The target is ribosome maturation factor RimM from Campylobacterales.

Target sequence: MNSEFLEVAVVGKTVGLKGQLKLNNKSDFINQFKKGAVFYDKNSNEFEVESFDKAKLLIKFTGYNDIDSAKILTNKILYTTKADTIKNCKLKKDEFFYFDIIGCKIVENNQILGIVEDIEEFPMNHMLLIKTSDELTQKNMPKNFYIPYNDRYIISVDIKNKTIFSKDSIDILENS

Starting minibinder: MTEEEKEERRRRRWVIRKSPAKKEDGLRYFLSLERNYVYYKKKGNKRAAKMFSILLKLFLKREQ

The predicted pose of the binder on its target:
């Protein structure tokens, strides 16, 4: 599967006689499902949107004009790319794409603590899963730890330099 | 969770937003940590359970 793919939706059941299907949106950007937009399956086959009814969540794909052809798409997982996401999806204030945060180094008090390996969702908080730096693991510190992504621990994010500045997260690392 | 399951989850979530440091009742935060600790302890997720126990310890130390 292409590493640049991001899941946006799962195609549901056919609706009506003319090729419409229910769309189970999985993305933060519902407005990307517009006429002419191209999405992919896991094998990189292309699917072009002919129409989308946002109120009813009904999508139609070019070339799938009847129930029999359209039902083949039921349960298909649709993907977009990171490139299309950057180009077409507008972030709100203080939002970042997951793919921009993953890979950032964590710097606290002029020390690199590690690199963001993953983002996990917990109730009321996203948690950054940090792969602890080799320097610190050689000093027998834990190989992984979490930093809650909130104002308590996160000072700022510099995407250009792939750096997240943190505070007090060393306490979490030392107790991990 | 396998690496494939982690990758699949990452593909479903695109946007992260920092939780604000609101002047909220600290009790709500404490109860959230406690609920998560109990949840992950019951699920057998030792890493997540330990993480929430650490956050609970640090929160209680701060409140003294």
């Amino acid at each position: 599967m292409n590493s640049e793919f991001l899941e946006v939706a799962v195609v549901g059941k056919t609706v009506g006689l003319k090729g419409q299907l229910k769309l189970n949106n999985k993305s933060d950007f519902i407005n990307q499902f517009k006429k002419g937009a191209v999405f992919y399956d896991k094998n990189s086959n292309e699917f072009e949107v002919e129409s989308f009814d946002k109120a009813k969540l009904l999508i139609k794909f070019t070339g799938y004009n009847d129930i029999d052809s359209a039902k083949i798409l039921t349960n298909k997982i649709l993907y977009t790319t990171k490139a299309d996401t950057i180009k077409n999806c507008k972030l709100k204030k203080d939002e970042f794409f997951y793919f921009d945060i993953i890979g950032c180094k964590i710097v606290e008090n002029n020390q690199i603590l590690g690199i963001v390996e993953d983002i996990e969702e917990f109730p009321m908080n996203h948690m950054l899963l940090i792969k602890t730096s080799d320097e610190l693991t050689q000093k027998n510190m834990p190989k992984n730890f979490y930093i809650p992504y909130n104002d308590r621990y996160i000072i700022s994010v510099d995407i250009k330099n792939k750096t997240i500045f943190s505070k007090d997260s060393i306490d979490i690392l030392e107790n991990s | 969770m396998t690496e494939e399951e982690k990758e699949e989850r990452r593909r479903r979530r695109w946007v992260i937003r920092k939780s604000p440091a609101k002047k909220e009742d600290g009790l709500r935060y404490f109860l959230s940590l406690e609920r998560n600790y109990v949840y992950y302890k019951k699920k057998g997720n030792k890493r997540a359970a330990k993480m929430f126990s650490i956050l609970l310890k640090l929160f209680l130390k701060r409140e003294q």

No experiments stand behind the structures or binding outcomes described here; all are computed predictions.

The first round makes the replacement Arg13Met in the binder's long loop, and the variant's predicted binding parallels that of the starting design, our initial reference. Arg13 lies against the target's Tyr98 and forms a salt bridge with Glu121. Met13 instead enters a pocket lined by target residues Leu6, Val8, Ser27, Phe29, Gln32, Thr85 and Cys89. The binder's Trp14, which previously filled that space, shifts toward the target's Lys26 and Asp28. Trading one hydrophobic occupant for another seems to bring no net gain, and the reference stays.

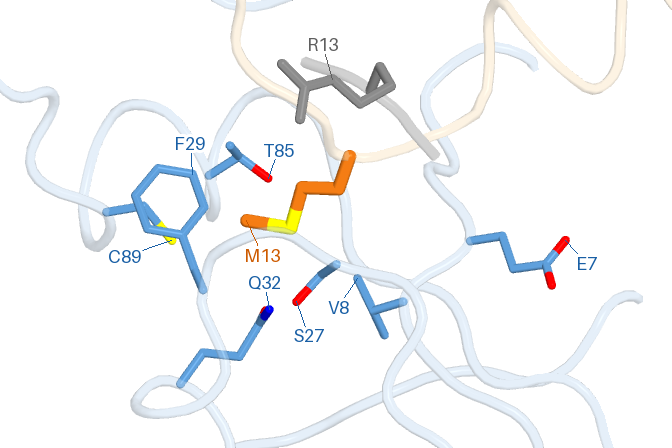
Arg13Met near target residues Val8, Phe29, Gln32 and Thr85, with the old binder laid onto the new pose, the old side chain gray, the new one orange and the target blue. Dashes in these pictures mark polar contacts in a single prediction; a bond that most other predictions lack is treated as absent in the text.

Next comes Ile16Gln+Tyr40Arg, which according to the structural model decreases binding. In the reference, the loop's Ile16 nestles among the target's Phe96, Tyr98, Ile119, His126 and Tyr149, while Tyr40 on the binder's second helix rests against target Phe122. The variant cannot be placed reliably, so its contacts are unknown. Polar side chains plausibly suit these greasy surfaces poorly, but either replacement could be responsible. Both are dropped.

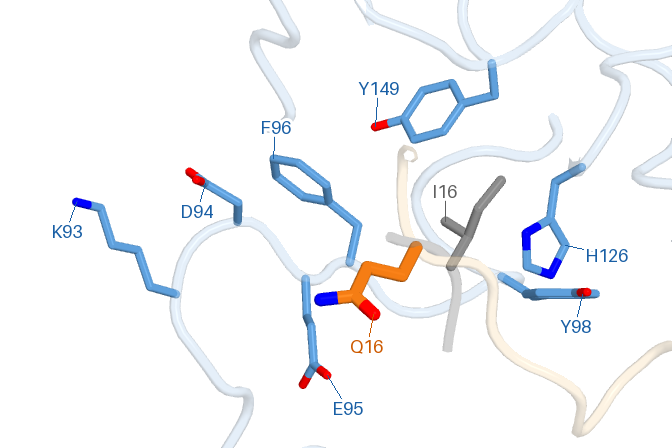
Ile16Gln near target residues Phe96, Tyr98, His126 and Tyr149, with the variant laid onto the earlier design's pose.

Arg13Gln may render the binder more potent than the reference, the prediction suggests. Like methionine, glutamine leaves the target's Tyr98 and Glu121 for the pocket around Leu6, Val8 and Phe29, and its backbone bonds to target Asp28. Its amide also forms hydrogen bonds with the target's Gln32 and Thr85. The pocket has both oily and polar lining, and glutamine probably succeeds by satisfying both. This variant becomes the reference.

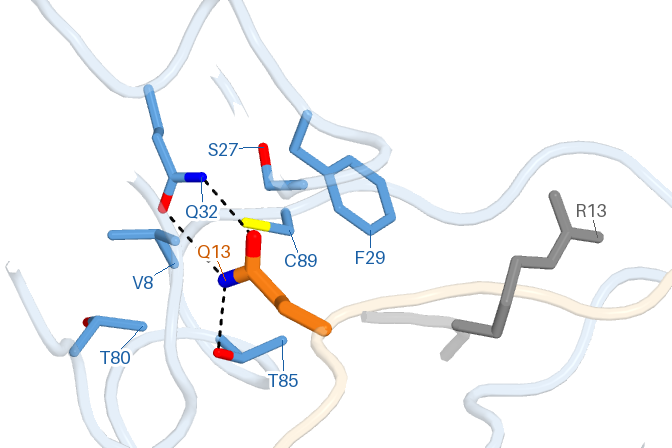
Arg13Gln among target residues Val8, Phe29, Gln32 and Thr85, with the old binder laid onto the new pose.

With this new reference as the baseline, Arg47Phe keeps predicted affinity where it was. Position 47 sits on the binder's third helix, and both side chains lean on the target's Tyr146. An aromatic ring apparently does that job no better than arginine's long stem, so Arg47 remains.

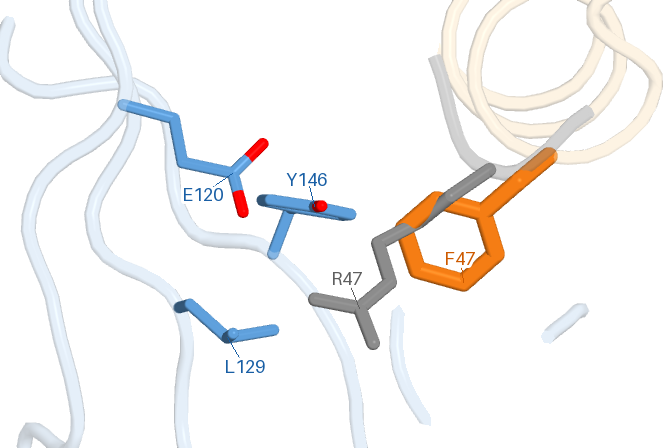
Arg47Phe beside target residues Glu120, Leu129 and Tyr146.

The Lys18Arg+Ala48Met variant's modelled binding is on a par with the reference. In the loop, Arg18 keeps lysine's salt bridge to the target's Asp151 and adds hydrogen bonds to the backbone of Ile154 and Ile155. On the third helix, Ala48 touches target Phe122, whereas Met48 reaches Tyr146, and the binder's Met51 loses its own contact with Phe122. Gains and losses may cancel, and neither replacement is kept.

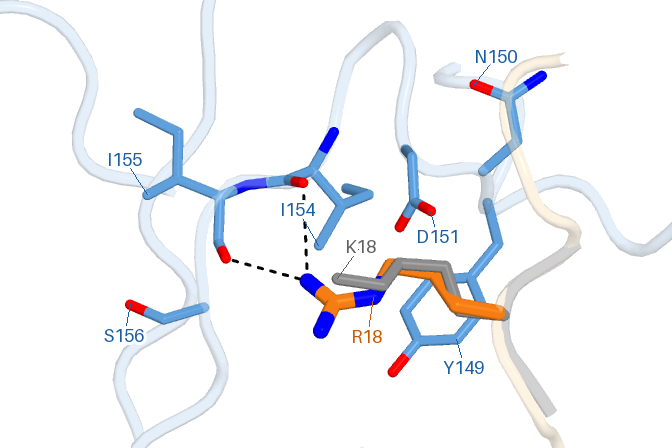
Lys18Arg near target residues Tyr149, Asp151, Ile154 and Ile155.

According to the model, the loop pair Arg12Ser+Val15Ile increases binding. Arg12 gives up a salt bridge to the target's Asp118 and a hydrogen bond to the Ile119 backbone, leaving a serine that only grazes the surface. Ile15 keeps valine's target partners, Asp28, Phe29, Glu95, Phe96 and Phe97, and its extra carbon may fill this largely aromatic patch more snugly. The binder's Met1 also settles against target Asp118, Glu120 and Leu129. The credit cannot be divided, and both replacements enter the reference.

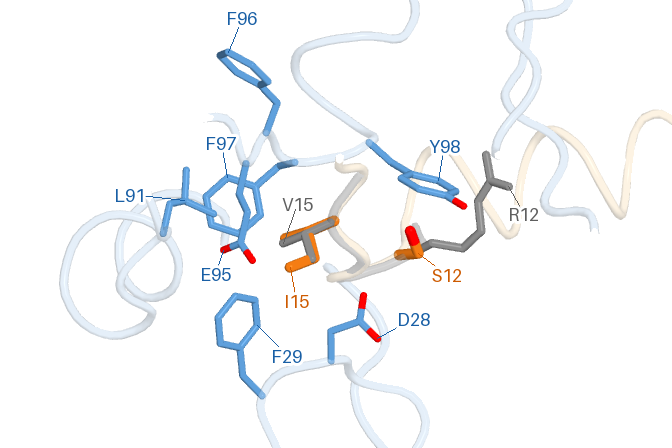
Arg12Ser+Val15Ile with target residues Asp28, Phe29, Phe96, Phe97 and Tyr98.

Ser12Thr is expected to make the binder less potent than the reference. Both residues merely brush the target's Leu6, Glu7, Tyr98 and Phe99, so the local contacts do not explain the drop. Farther away, the binder's Met1 and Lys6 lose contacts around target Glu120 and Asp118, hinting that the branched side chain disturbs how the first helix sits. Serine stays.

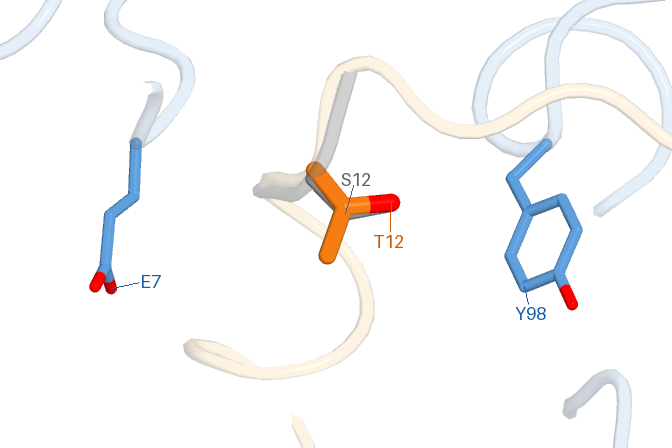
Ser12Thr near target residues Glu7 and Tyr98.

Against the same baseline, Ser12Tyr lowers predicted affinity. The ring makes real contact with the target's Glu7 and Lys26, which serine does not, but the binder's Met1, Lys6 and Arg9 each lose a contact. Taken with threonine, this suggests that a small residue at position 12 leaves the preceding helix better seated. Tyrosine is set aside.

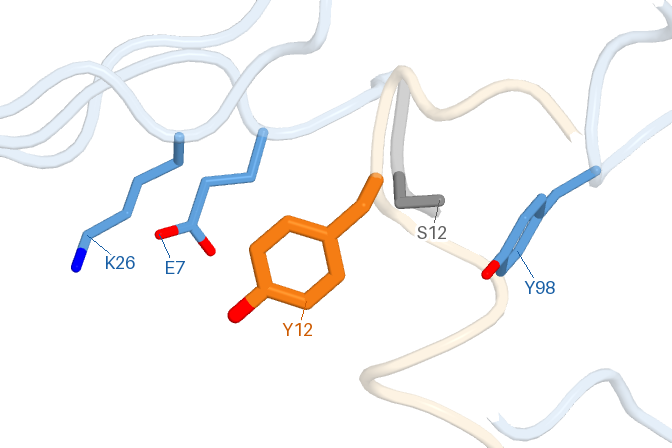
Ser12Tyr near target residues Glu7, Lys26 and Tyr98.

The Ala48Arg+Leu58Phe variant, with both replacements on the third helix, underperforms the reference in predicted binding. Arg48 retains alanine's contact with the target's Phe122 and adds a salt bridge to Glu120. Leu58 lies against target Asp171 and Ile172, while Phe58 exchanges Ile172 for the polar Asn175. Losing a hydrophobic partner might outweigh an added charge pair, though the effects are not separated. The reference is unchanged.

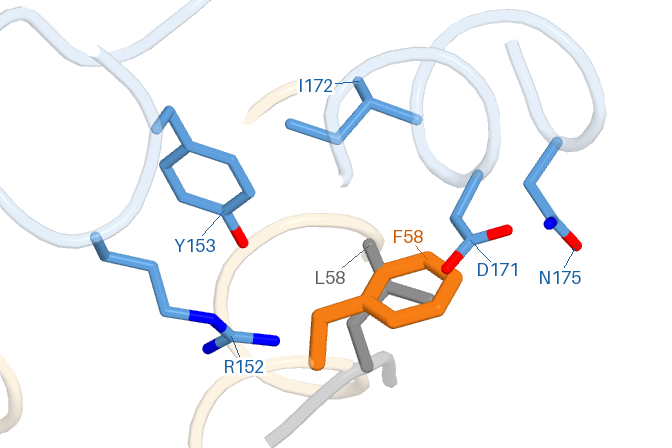
Leu58Phe beside target residues Asp171, Ile172 and Asn175.

In the structural model, Ser32His leaves binding essentially unaffected. Ser32, on the second helix, hardly reaches the target's Met124, whereas histidine rests against it and hydrogen bonds to Asn125. The new bond may do little more than replace one to water, and serine is retained.

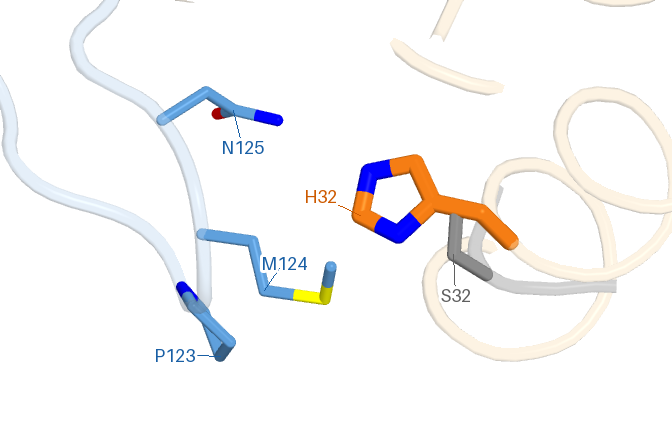
Ser32His near target residues Pro123, Met124 and Asn125.

Arg9Phe+Ile16Met may leave the binder less potent than the reference, by the model's estimate. On the first helix, Arg9 forms a salt bridge with the target's Asp118 and a hydrogen bond to the Ile119 backbone. Phe9 can make neither and lies against Tyr98 and Glu121, although the binder's Arg10 picks up the salt bridge. In the loop, Met16 keeps the backbone bond to target Phe96 but loses close packing with that residue and reaches Ile101. Either change could be costly, and neither is carried forward.

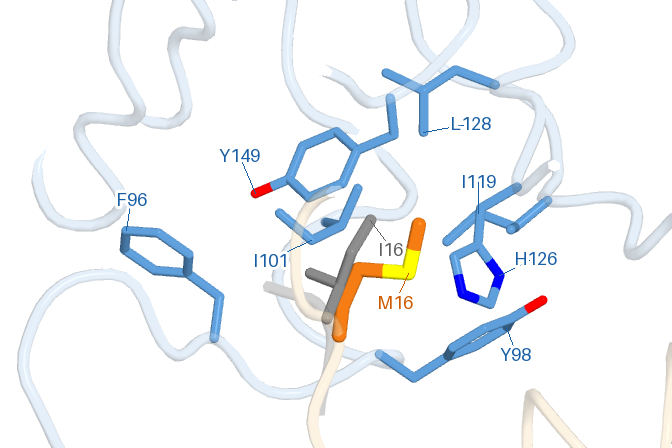
Ile16Met among target residues Phe96, Tyr98, Ile101, Ile119 and Tyr149.

Relative to the reference, Gln13Arg+Trp14Gln lowers computed affinity sharply. Arg13 abandons the pocket and glutamine's hydrogen bonds to the target's Ser27, Gln32 and Thr85, and only skims Asp28. Gln14 preserves the backbone pairing with target Tyr98 but loses tryptophan's packing against Ser27, Asp28 and Tyr98. Two neighboring anchors go at once, which probably explains the size of the fall. The pair is discarded.

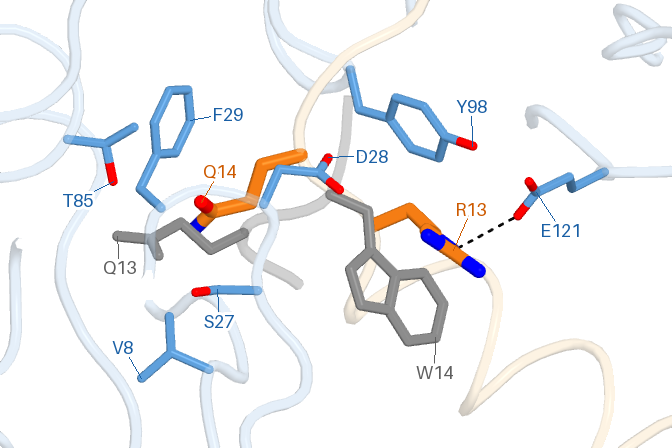
Gln13Arg+Trp14Gln near target residues Ser27, Asp28, Phe29 and Tyr98, with the old binder laid onto the new pose.

The Gln13Tyr+Lys50His variant's predicted binding falls far short of the reference. Tyr13 stays in the pocket and reaches further target residues, including Thr80, Cys89 and Phe99, but of glutamine's hydrogen bonds it keeps only the one to Gln32. On the third helix, His50 loosens lysine's contact with target Ser176. Matching the pocket's polar groups may matter more than filling it, though His50 could share the blame. Neither is adopted.

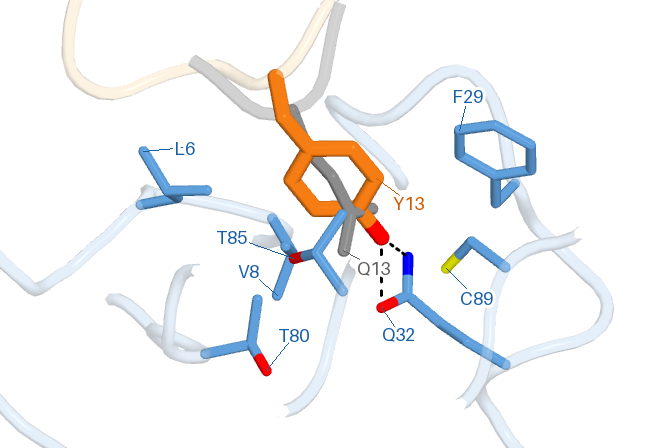
Gln13Tyr among target residues Val8, Phe29, Gln32, Thr80 and Thr85.

According to the model, Gln13Arg+Glu24Asp greatly decreases binding. Arg13 swings back to the target's Tyr98 and Glu121, and the binder's Trp14 returns to the pocket, much as in the starting design. Further along the loop, the shorter Asp24 loses glutamate's hydrogen bond to target Asn150 and its contact with Arg152. Since Arg13Gln helped on its own, reversing it probably accounts for part of this loss. The reference holds.

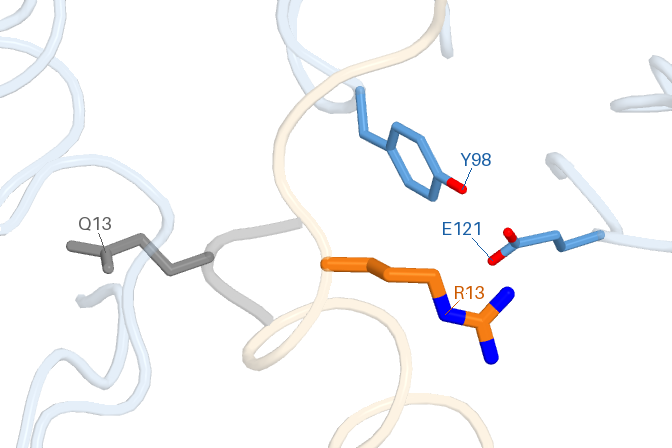
Gln13Arg beside target residues Tyr98 and Glu121, with the old binder laid onto the new pose.

Trp14Leu+Glu24Tyr is predicted to render the binder less potent than the reference. Leu14 still touches the target's Ser27, Asp28 and Tyr98 but cannot make tryptophan's hydrogen bond to the Lys26 backbone. Tyr24 lies against target Asn150 without glutamate's hydrogen bond and no longer meets Arg152. The contacts do not reveal which replacement matters, and both are left behind.

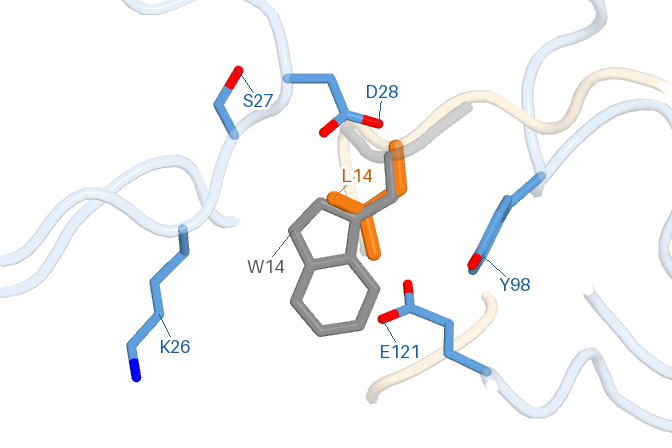
Trp14Leu near target residues Lys26, Ser27, Asp28 and Tyr98.

With the reference as the baseline, Lys50Phe+Phe52Trp keeps expected affinity about level. Both positions lie on the third helix and keep their target partners: Ser176 for residue 50, and Phe122 and Met127 for residue 52. The added aromatic bulk seems tolerated but finds nothing new to hold, so the original residues stay.

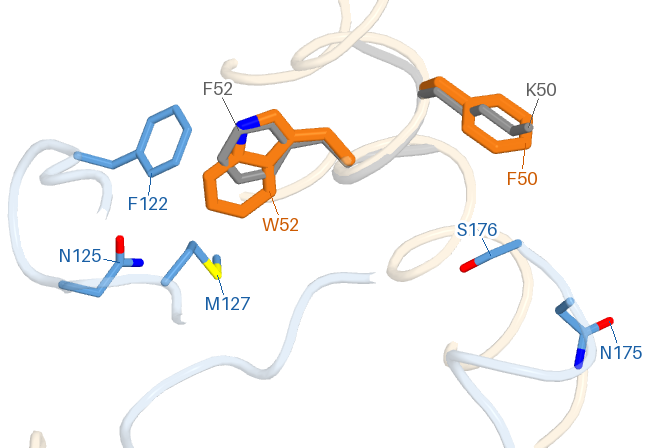
Lys50Phe+Phe52Trp with target residues Phe122, Met127 and Ser176.

The Trp14Ile+Ser19Phe variant outperforms the reference in predicted binding. Ile14 loses the bond to the target's Lys26 but keeps the contacts with Ser27, Asp28 and Tyr98. Ser19 hydrogen bonds to target Met124 and Asn125, whereas Phe19 spreads across Met124, Asn125 and His126, and its backbone pairs with Tyr149 and Asp151. The binder's Lys22 gains a backbone bond to Asp151, though Lys18 loses its salt bridge there. Because Leu14 made the same contacts as Ile14 in a less favorable pair, Phe19 is a plausible contributor, but neither is tested alone. Both join the reference.

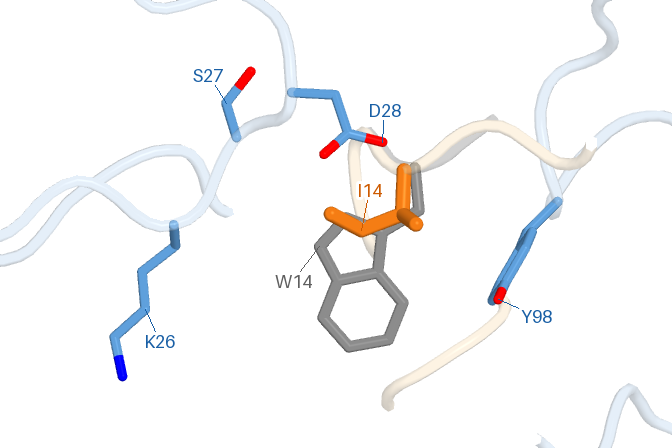
Trp14Ile near target residues Lys26, Ser27, Asp28 and Tyr98.

The structural model indicates that Tyr40Asn decreases binding. Tyrosine on the second helix rests against the target's Phe122, which the short, polar asparagine scarcely reaches. The binder's Phe19 and Lys22 also lose contacts. This single replacement suggests that covering Phe122 with a ring is worthwhile, and Tyr40 stays.

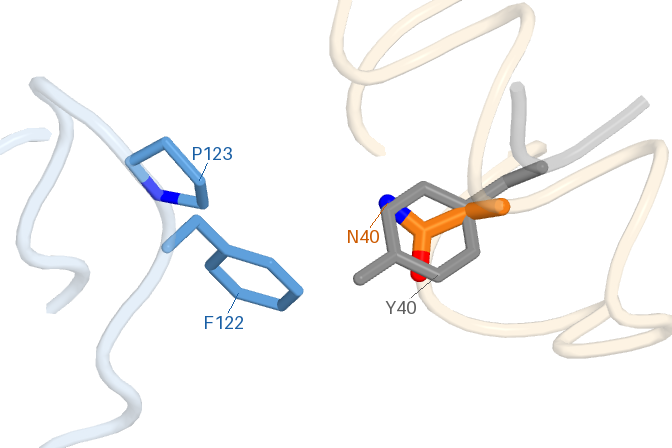
Tyr40Asn near target residues Phe122 and Pro123.

The best design overall carries Arg12Ser+Arg13Gln+Trp14Ile+Val15Ile+Ser19Phe, all in the long loop. It has a confidently modelled interface and is predicted to bind far better than the starting design.

Final minibinder: MTEEEKEERRRSQIIIRKFPAKKEDGLRYFLSLERNYVYYKKKGNKRAAKMFSILLKLFLKREQ

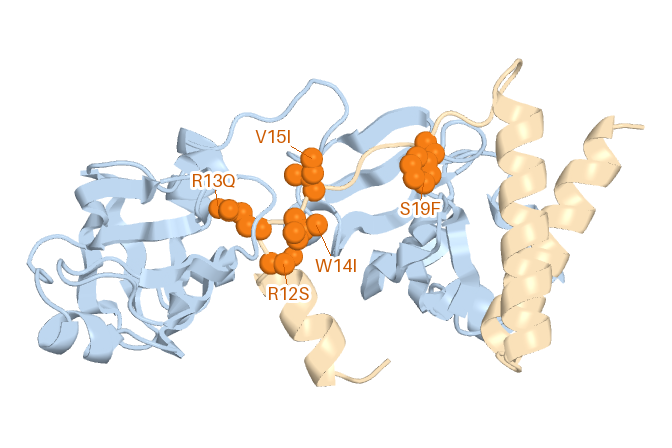
The whole final complex, with the target pale blue, the binder pale orange and the side chains that differ from the start as orange spheres.

For RimM, the predictions favor an extended binder loop whose backbone pairs with the target's Asp28, Phe96, Tyr98, Tyr149 and Asp151. The clearest side-chain preference is glutamine at binder position 13, reaching into the pocket to bond with target Ser27, Gln32 and Thr85. Serine beats threonine and tyrosine at position 12. With less certainty, since the evidence comes from paired replacements, the models favor isoleucine at 14, 15 and 16 and phenylalanine at 19.

On the binder's helices, the favored design keeps Arg9 by the target's Asp118 and Tyr40 against Phe122, while Met51, Phe52, Ile54, Leu55 and Leu58 cover the hydrophobic surface running from target Phe122 and Met127 to Ile172. Larger rings at binder positions 47, 50 and 52, or histidine at 32, bring no predicted gain. The predictions argue against arginine at 13, probably tyrosine there too, and against stripping away the hydrophobic contacts at 16 and 40.